User: Which surface of the DUF86 domain-containing protein from Chloroflexota does this minibinder cover?

Target: MLRLNKDLVCQKLIELAQYLDELEPLSAVSFEEYRADYVQRHAIEKLIELIVETASDINRHILETSGAAPPTTYFSTFDEIGAADILPKALTMRLASTTGLRNRLVHGYEKVEHQIVHRSLKPLIRDYRQYLVKLNDYVQSVKAG

Starting binder: SQQEEEEAEDVEIVLAIMLKEGPDHQKTGARYFRFVINSPDYSPRVKAKARKALAEVLRAMAQ

Here is the predicted structure of the unmutated complex.
């Protein structure tokens, strides 16, 4: 019998919520302020990396408990969660796009467009908070059932 | 409306990110834009943005 490790998922959801709480006040600055403070930019970039990676790890765990071989990229984990109807498809496609943002920050940071990162912050926080709520509901529905 | 503006911004952000990525990511971008175009939940203005974004990502994929 394949089982969801609910304690593992709950711990990762707590970590994700903490990263979002740390990111939110940093998202309130103007683009001019964002450009001027490289320490703050690095903190924002690291938080985005952690958020995307933590959610992707949750997705991989859930997909593994379904008995299928899950895809190996962060991007495709969101796609497969949407295909399984665990989360709404529009949400998962927007979340999948954030893995592209993370890829630029980790692998091609010299090509990072700071304006796009800054523009993305509030939508990213909104969507990952929706992820938290809906994923918690999913986990609770398994317990309630 | 404010929700309409947020939805239009979502389209533009997804496009901007996906244009920097490879074909596999761009295919998912195209799926998202088609989802918006075909959904009754989005206004004609948001759908127009999605149609423009779809055209841009398809051109990028053809190169």
């Amino acid at each position: 019998m394949l089982r969801l490790n609910k304690d593992l998922v709950c711990q990762k959801l707590i970590e994700l919520a903490q990263y979002l709480d740390e990111l939110e006040p940093l998202s309130a600055v103007s683009f001019e302020e964002y450009r001027a403070d490289y320490v703050q930019r690095h903190a924002i970039e690291k938080l985005i990396e952690l958020i995307v990676e933590t959610a992707s790890d949750i997705n991989r765990h859930i997909l593994e408990t379904s008995g299928a071989a899950p895809p190996t990229t962060y991007f495709s984990t969101f796609d497969e969660i949407g295909a399984a109807d665990i989360l709404p498809k529009a949400l998962t496609m927007r979340l999948a796009s954030t893995t592209g943002l993370r890829n630029r920050l980790v692998h091609g940071y010299e090509k990072v467009e700071h304006q796009i990162v800054h523009r993305s912050l509030k939508p990213l926080i909104r969507d990952y908070r929706q992820y938290l709520v809906k994923l918690n509901d999913y986990v609770q529905s398994v317990k309630a059932g | 409306s404010q929700q309409e503006e947020e939805e239009a911004e979502d389209v533009e952000i997804v496009l901007a990110i996906m244009l920097k990525e490879g074909p596999d990511h761009q295919k998912t971008g195209a799926r998202y834009f088609r989802f918006v175009i075909n959904s009754p939940d989005y206004s004609p203005r948001v759908k127009a943005k999605a149609r423009k974004a779809l055209a841009e990502v398809l051109r990028a994929m053809a190169q």

Reply: It covers a helical face. The binder's first helix runs past the target's Arg94, Gly100, Arg104, Arg119 and Arg126, while its second lies over Phe75, Asp79, Ala90 and Met93. Residues numbered above 63 are always the target's, and the lower numbers we discuss are the binder's. Every structure and effect on binding here is computed, not measured.

User: In the binder, Ile13 rests against Ser120 and Pro123, Phe35 against Ala90 and Met93, and Gln26 has no lasting contact. Would Ile13Leu/Gln26Arg/Phe35Tyr make the complex more or less stable?

Reply: More stable, as predicted, so this becomes the current lead. Leu13 meets Arg119 and Pro123, Tyr35 keeps the same neighbors, and Arg26 stays free. The binder's backbone at Ala16 and Ile17 gains hydrogen bonds to Arg104. The first helix may sit better, but no single mutation can take the credit.

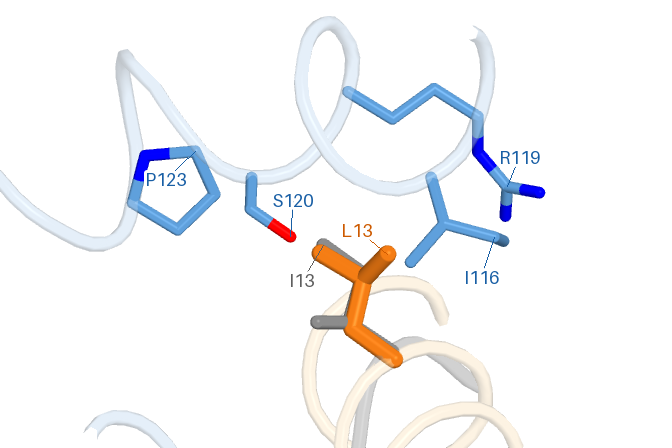
Ile13Leu near Arg119, Ser120 and Pro123, with the old side chain gray, the new one orange and target residues blue. Only one of the repeated predictions is pictured each time, with dashes for its possible hydrogen bonds; some don't hold up in repeat predictions, and the text doesn't count them.

User: Ile17 touches Gly100, Leu101 and Ile116, Glu21 forms a salt bridge with Arg104, and Asp24 touches Phe75. What is your estimate for Ile17Val/Glu21Met/Asp24Glu?

Reply: It weakens binding, by this estimate. Val17 retains only Leu101, Met21 nestles among Leu101, Arg104 and Ile116, and Glu24 hydrogen-bonds to Asn103. The new contacts apparently fail to repay the lost salt bridge and the reduced packing at position 17.

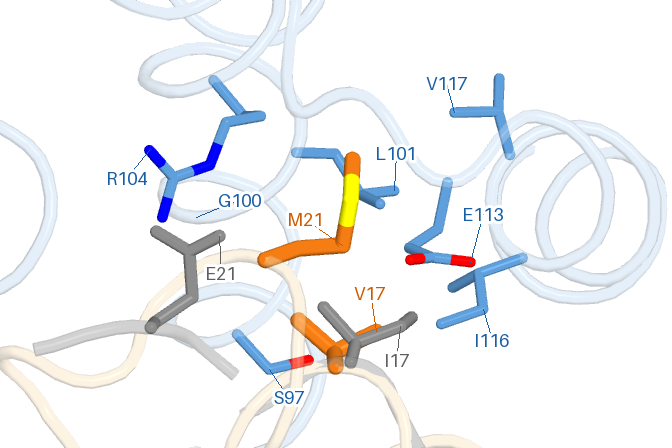
Glu21Met and Ile17Val near Leu101, Arg104 and Ile116, with the old binder overlaid on the new pose.

User: Asp10 pairs with Arg94 and Arg126, Glu21 with Arg104, and Tyr32 lies against Ala90, Met93 and Arg94. Does Asp10Tyr/Glu21Ser/Tyr32Trp impair binding?

Reply: Yes, predicted binding is severely impaired, and no reliable pose emerges. Removing acids that face arginines is a plausible cause, though the larger tryptophan could contribute.

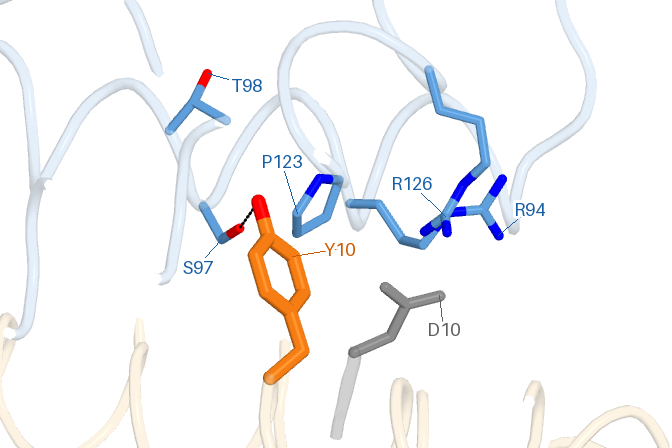
Asp10Tyr near Arg94, Pro123 and Arg126.

User: Should Glu21Val alone, replacing the side chain that covers Gly100 and pairs with Arg104, be considered a downgrade?

Reply: Yes, a large predicted downgrade. Val21 only grazes Gly100, Leu101 and Arg104, and Ala16 loses its backbone hydrogen bond. Short, uncharged valine seems to supply neither glutamate's salt bridge nor methionine's packing.

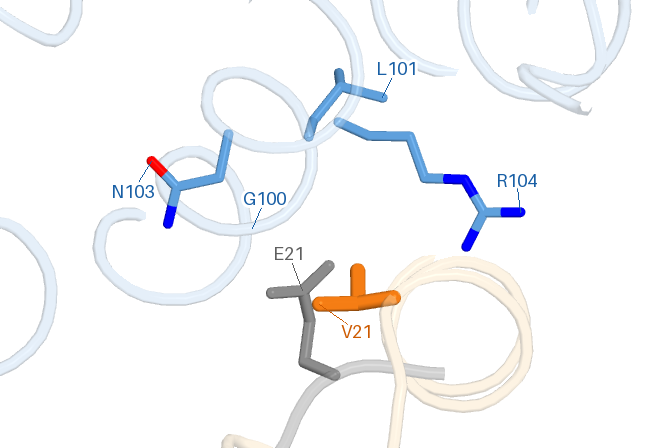
Glu21Val near Gly100, Leu101 and Arg104.

User: Thr28 sits against Phe75 and Met93. With Thr28Phe, would the complex be more or less stable?

Reply: Less stable in the model. The ring additionally reaches Asp79 and Ala96, but Met18 leaves Ala96 and the backbone hydrogen bonds to Arg104 disappear. Extra bulk here probably nudges the first helix out of place.

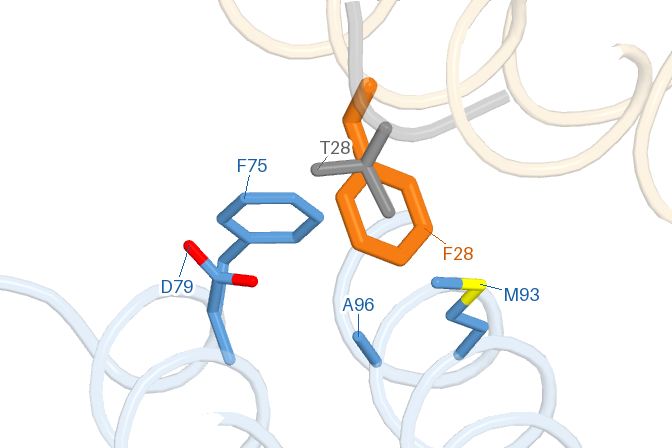
Thr28Phe among Phe75, Asp79, Met93 and Ala96.

User: Asp10 pairs with Arg94 and Arg126, Asp24 touches Phe75, and Arg31 pairs with Asp79 beside Met93. Does Asp10Ala/Asp24Glu/Arg31Glu strengthen, weaken or preserve binding?

Reply: It greatly weakens binding, by this estimate, leaving the binder's placement uncertain. Alanine cannot pair with arginines, and Glu31 would bring a like charge toward Asp79. Either might be responsible.

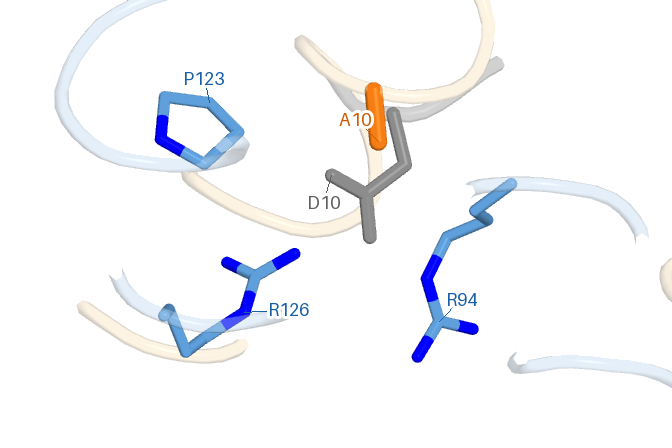
Asp10Ala near Arg94, Pro123 and Arg126.

User: Glu6 brushes Arg126, Lys20 pairs with Glu113, and Arg31 with Asp79. Does Glu6Asp/Lys20Leu/Arg31Met impair binding?

Reply: Yes, modelled binding is impaired. Asp6 remains marginal, Met31 hardly reaches Met93, and Leu20 leans on Arg104, which loses its bonds to Glu21 and the binder's backbone. Leucine may disturb that arginine, and neither hydrophobic replacement can pair with a target acid.

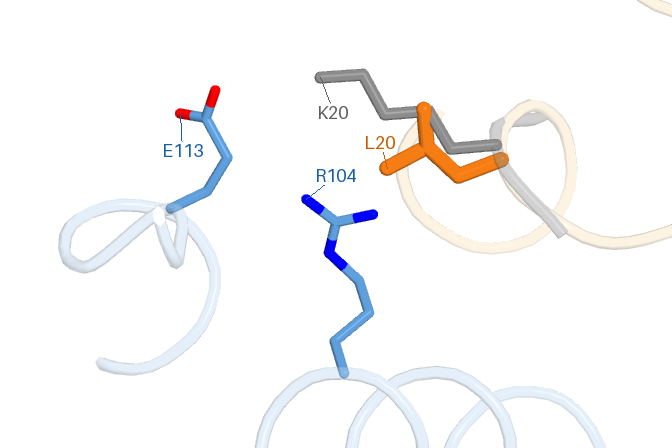
Lys20Leu near Arg104 and Glu113.

User: Ala16 touches Ile116, Lys20 pairs with Glu113, and Tyr32 spans Ala90, Met93 and Arg94. Is Ala16Leu/Lys20Gln/Tyr32Gln a downgrade from the current lead?

Reply: Yes, the prediction is a steep downgrade. Leu16 still meets Ile116, Gln20 hydrogen-bonds to Glu113, and Gln32 keeps only Met93. The backbone bonds to Arg104 also vanish. Losing the broad aromatic ring may matter, but its effect is not separated from the others.

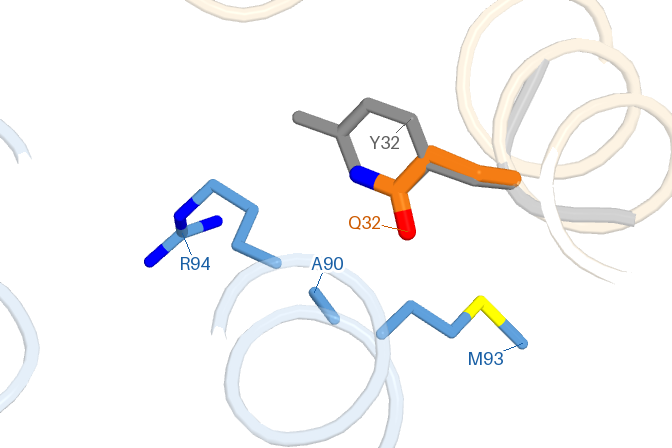
Tyr32Gln near Ala90, Met93 and Arg94.

User: His25 touches Phe75. Would His25Tyr leave the complex more or less stable?

Reply: More stable, as computed, and it joins the current lead. Tyr25 keeps Phe75, extends over Gly100, and hydrogen-bonds to Thr99, Asn103 and the Gly100 backbone. Its longer side chain apparently delivers a hydroxyl to polar groups that histidine does not reach.

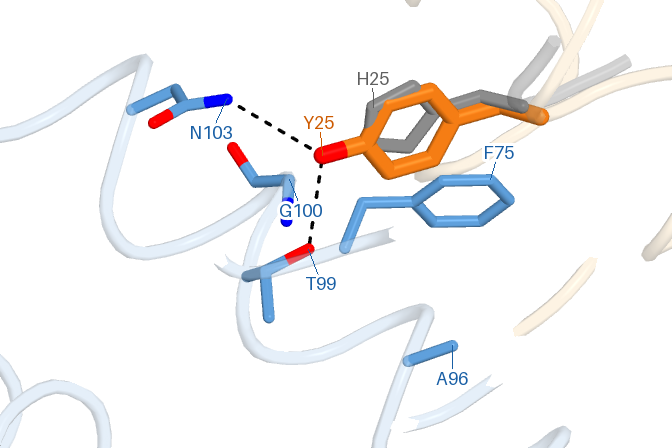
His25Tyr near Phe75, Thr99, Gly100 and Asn103.

User: Ser1 is away from the interface, Met18 lies on Ala96 and Ser97, and Glu21 covers Gly100 while pairing with Arg104. How do you estimate Ser1Asn/Met18Leu/Glu21Asp affects binding?

Reply: It weakens predicted binding sharply. Asn1 stays free, Leu18 just skims Ser97, and Asp21 keeps the salt bridge but leaves Gly100. Thr28 also slips off Met93. Preserving charge seems insufficient when side chains in this region lose reach.

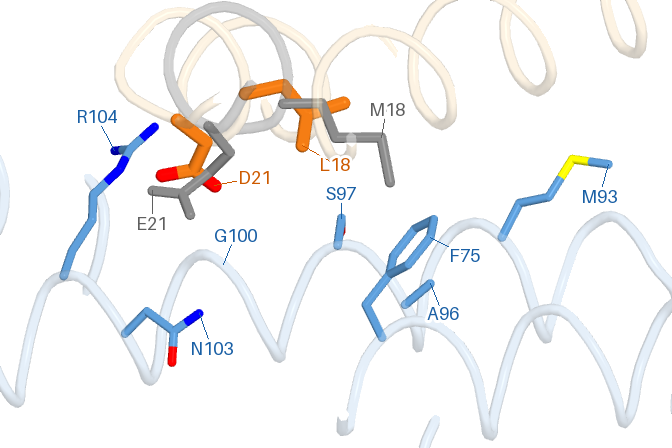
Glu21Asp and Met18Leu near Ala96, Ser97, Gly100 and Arg104.

User: In the current lead, Asp10 rests on Arg94 and pairs with Arg126. Does Asp10Trp impair binding?

Reply: Yes, drastically in the prediction, with no dependable pose. This mutation alone suffices, suggesting that the space between those arginines suits a small acid and not a bulky neutral ring.

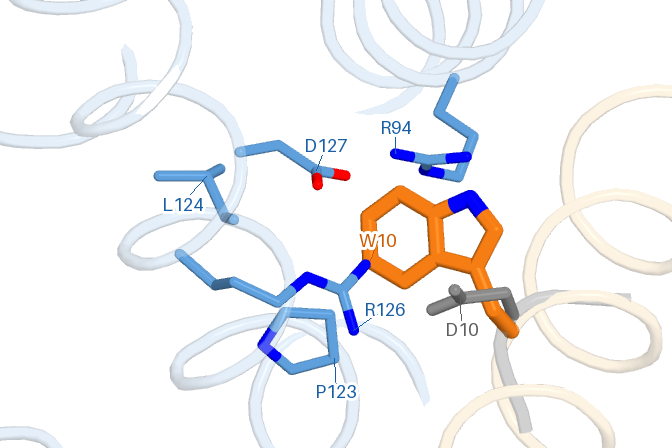
Asp10Trp near Arg94 and Arg126, with the variant overlaid on the earlier pose.

User: Glu7 and Gly29 make no persistent target contact, and Tyr35 touches Ala90. Should Glu7Asp/Gly29Ala/Tyr35Phe count as a downgrade?

Reply: No, it is predicted to be a lateral move, and the current lead stays. Asp7 and Ala29 remain clear of the target, while Phe35 still touches Ala90, so the interface changes little.

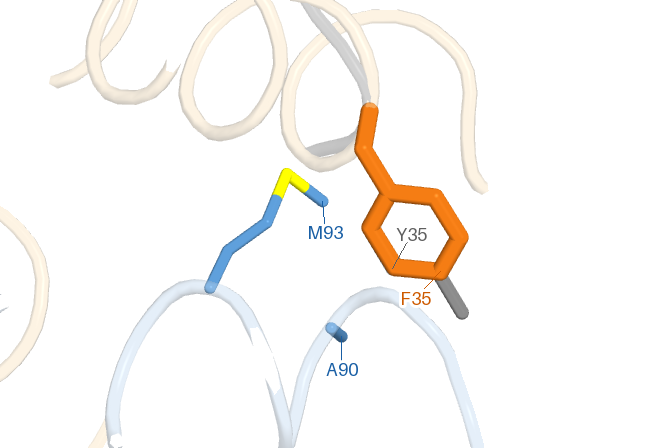
Tyr35Phe near Ala90 and Met93.

User: Asp10, Glu21 and Arg31 pair with Arg126, Arg104 and Asp79, respectively. Would Asp10Glu/Glu21Ala/Arg31Gln make the complex more or less stable?

Reply: Far less stable, the model suggests, without a trustworthy pose. Positions 21 and 31 lose their charges, so this cannot tell us whether glutamate alone would serve at position 10.

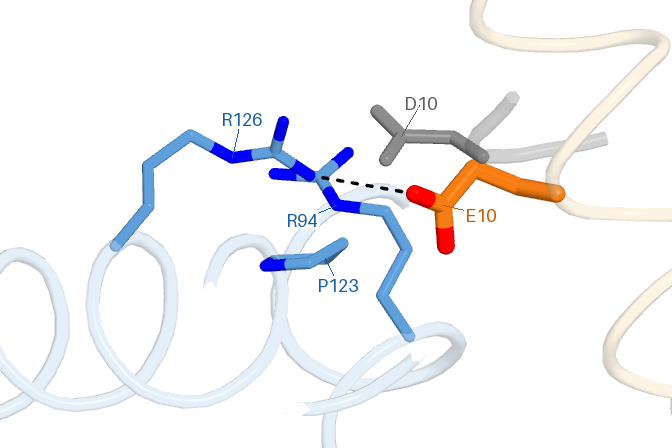
Asp10Glu near Arg94, Pro123 and Arg126.

User: Leu13 lies against Arg119 and Pro123, between Asp10 and Glu21 with their arginine partners. What is your estimate for Asp10Ser/Leu13Met/Glu21Arg?

Reply: Binding weakens greatly, by this estimate, and the pose is unresolved. Serine removes an acid, while Arg21 would face the target's Arg104 and probably repel it. Methionine's part is unknown.

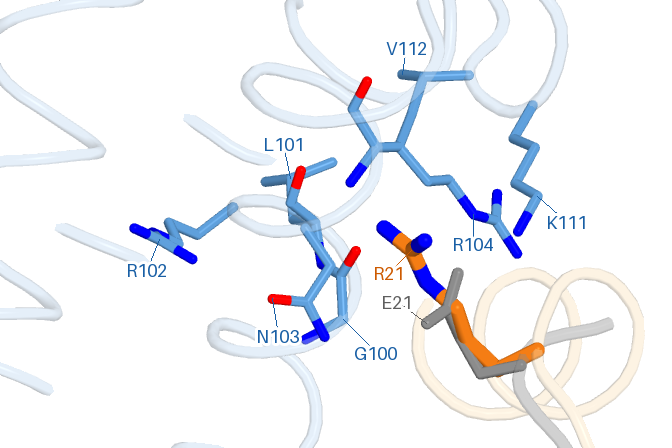
Glu21Arg near Gly100 and Arg104, with the variant overlaid on the earlier pose.

User: Asp10 pairs with Arg126, Asp24 touches Phe75, and Tyr32 lies on Met93 and Arg94. Does Asp10Asn/Asp24Ile/Tyr32Trp impair binding?

Reply: Yes, computed binding is heavily impaired, with no convincing placement. Asparagine resembles aspartate in shape, which hints that charge matters at position 10, though the accompanying mutations could also explain the loss.

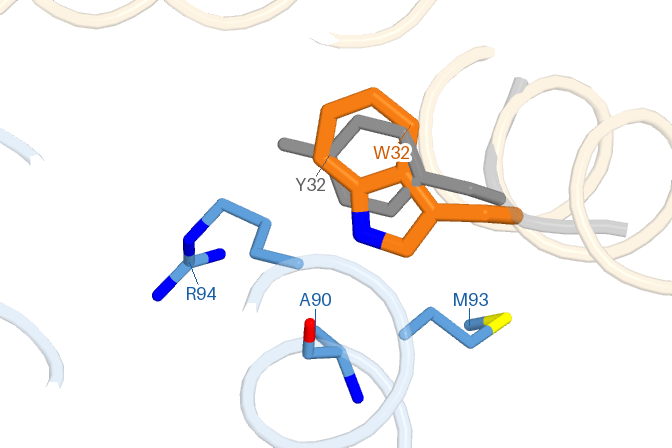
Tyr32Trp near Ala90, Met93 and Arg94, with the variant overlaid on the earlier pose.

User: Glu7 has no regular partner on the target. Is Glu7Asp by itself a downgrade?

Reply: No, essentially a lateral move in the prediction, and it is not kept. Asp7 carries the same charge and likewise stays off the target.

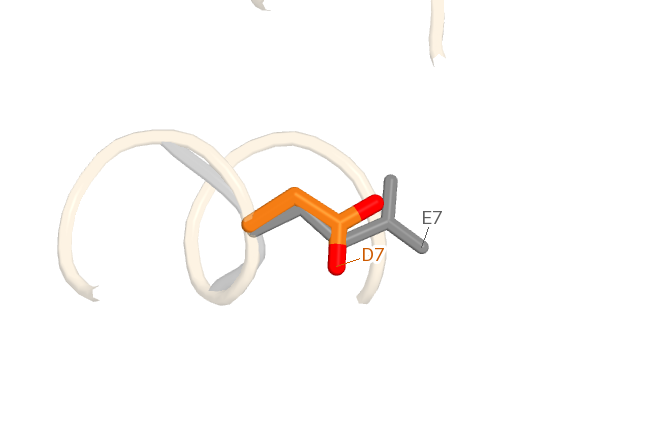
Glu7Asp, with no target residue close enough to show.

User: Glu9 pairs with Arg119, Thr28 touches Phe75 and Met93, and Tyr35 touches Ala90. With Glu9Arg/Thr28Asn/Tyr35Phe, is the complex more or less stable?

Reply: Much less stable, as modelled. Arg9 loses hold of the target and Asn28 keeps only Phe75, although Phe35 spreads over Lys89, Ala90 and Met93. Charge reversal beside Arg119 and poorer packing at position 28 are the likely costs.

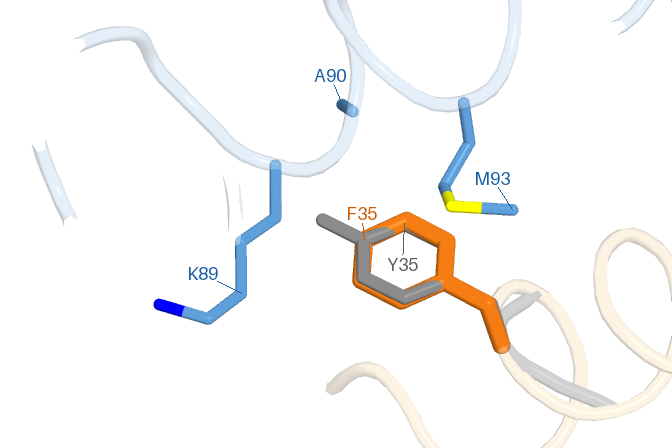
Tyr35Phe near Lys89, Ala90 and Met93, with the old binder overlaid on the new pose.

User: Does Tyr35Phe alone, at that Ala90 contact, strengthen, weaken or preserve binding?

Reply: It preserves binding, by this estimate, and the current lead keeps tyrosine. Phe35 touches Ala90 and Met93, so the hydroxyl appears dispensable. That points to the other mutations for the previous variant's loss.

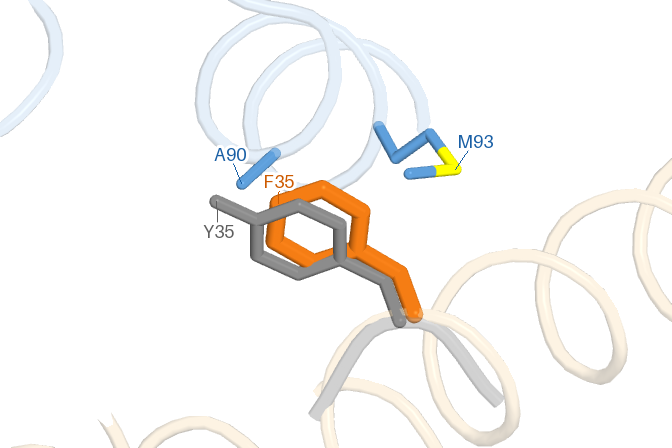
Tyr35Phe beside Ala90 and Met93.

User: Lys27 makes no sustained contact with the target. Does Lys27Arg impair binding?

Reply: No, predicted binding is left intact, and the mutation is not adopted. Arg27 also stays off the target, so exchanging these positive side chains presumably changes little.

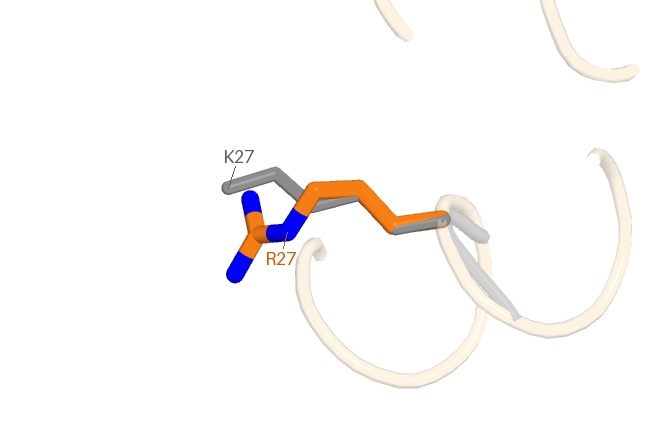
Lys27Arg, with no target residue near enough to show.

User: Which design comes out best overall?

Reply: The one carrying Ile13Leu/His25Tyr/Gln26Arg/Phe35Tyr. It is predicted to bind far better than the start, with a confidently modelled interface.

Final binder: SQQEEEEAEDVELVLAIMLKEGPDYRKTGARYFRYVINSPDYSPRVKAKARKALAEVLRAMAQ

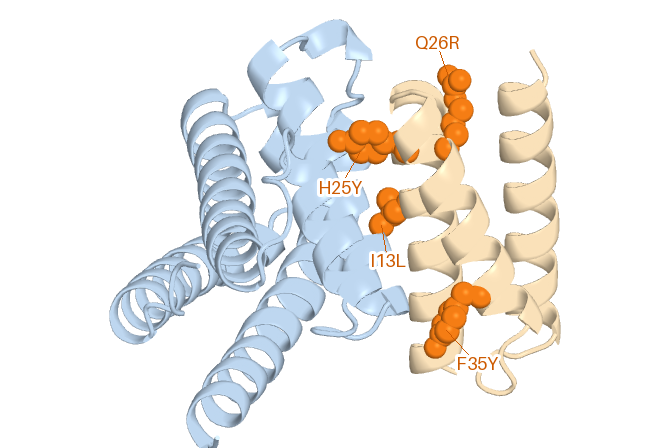
The final complex, with the target pale blue, the binder pale orange and the changed side chains as orange spheres.

User: What does this target want from a binder?

Reply: The predictions favor acids along the first helix, facing the target's arginines: Asp10 at Arg126 and Glu21 at Arg104, each supported by a single mutation, and probably Glu9 at Arg119. Leu13, Ile17 and Met18 provide hydrophobic packing, while the backbone at Ala16 and Ile17 hydrogen-bonds to Arg104.

On the second helix, they favor tyrosine at position 25, with its ring on Phe75 and hydroxyl toward Thr99 and Asn103, and compact threonine at 28. Arg31 opposite Asp79 and Tyr32 over Met93 and Arg94 look worth keeping, though they change only in combinations. Position 35 accepts phenylalanine or tyrosine, and positions 7 and 27 tolerate conservative swaps.

They argue against neutralizing or reversing the interface charges, shortening side chains near Ser97 and Gly100, and forcing large rings into position 10 or 28.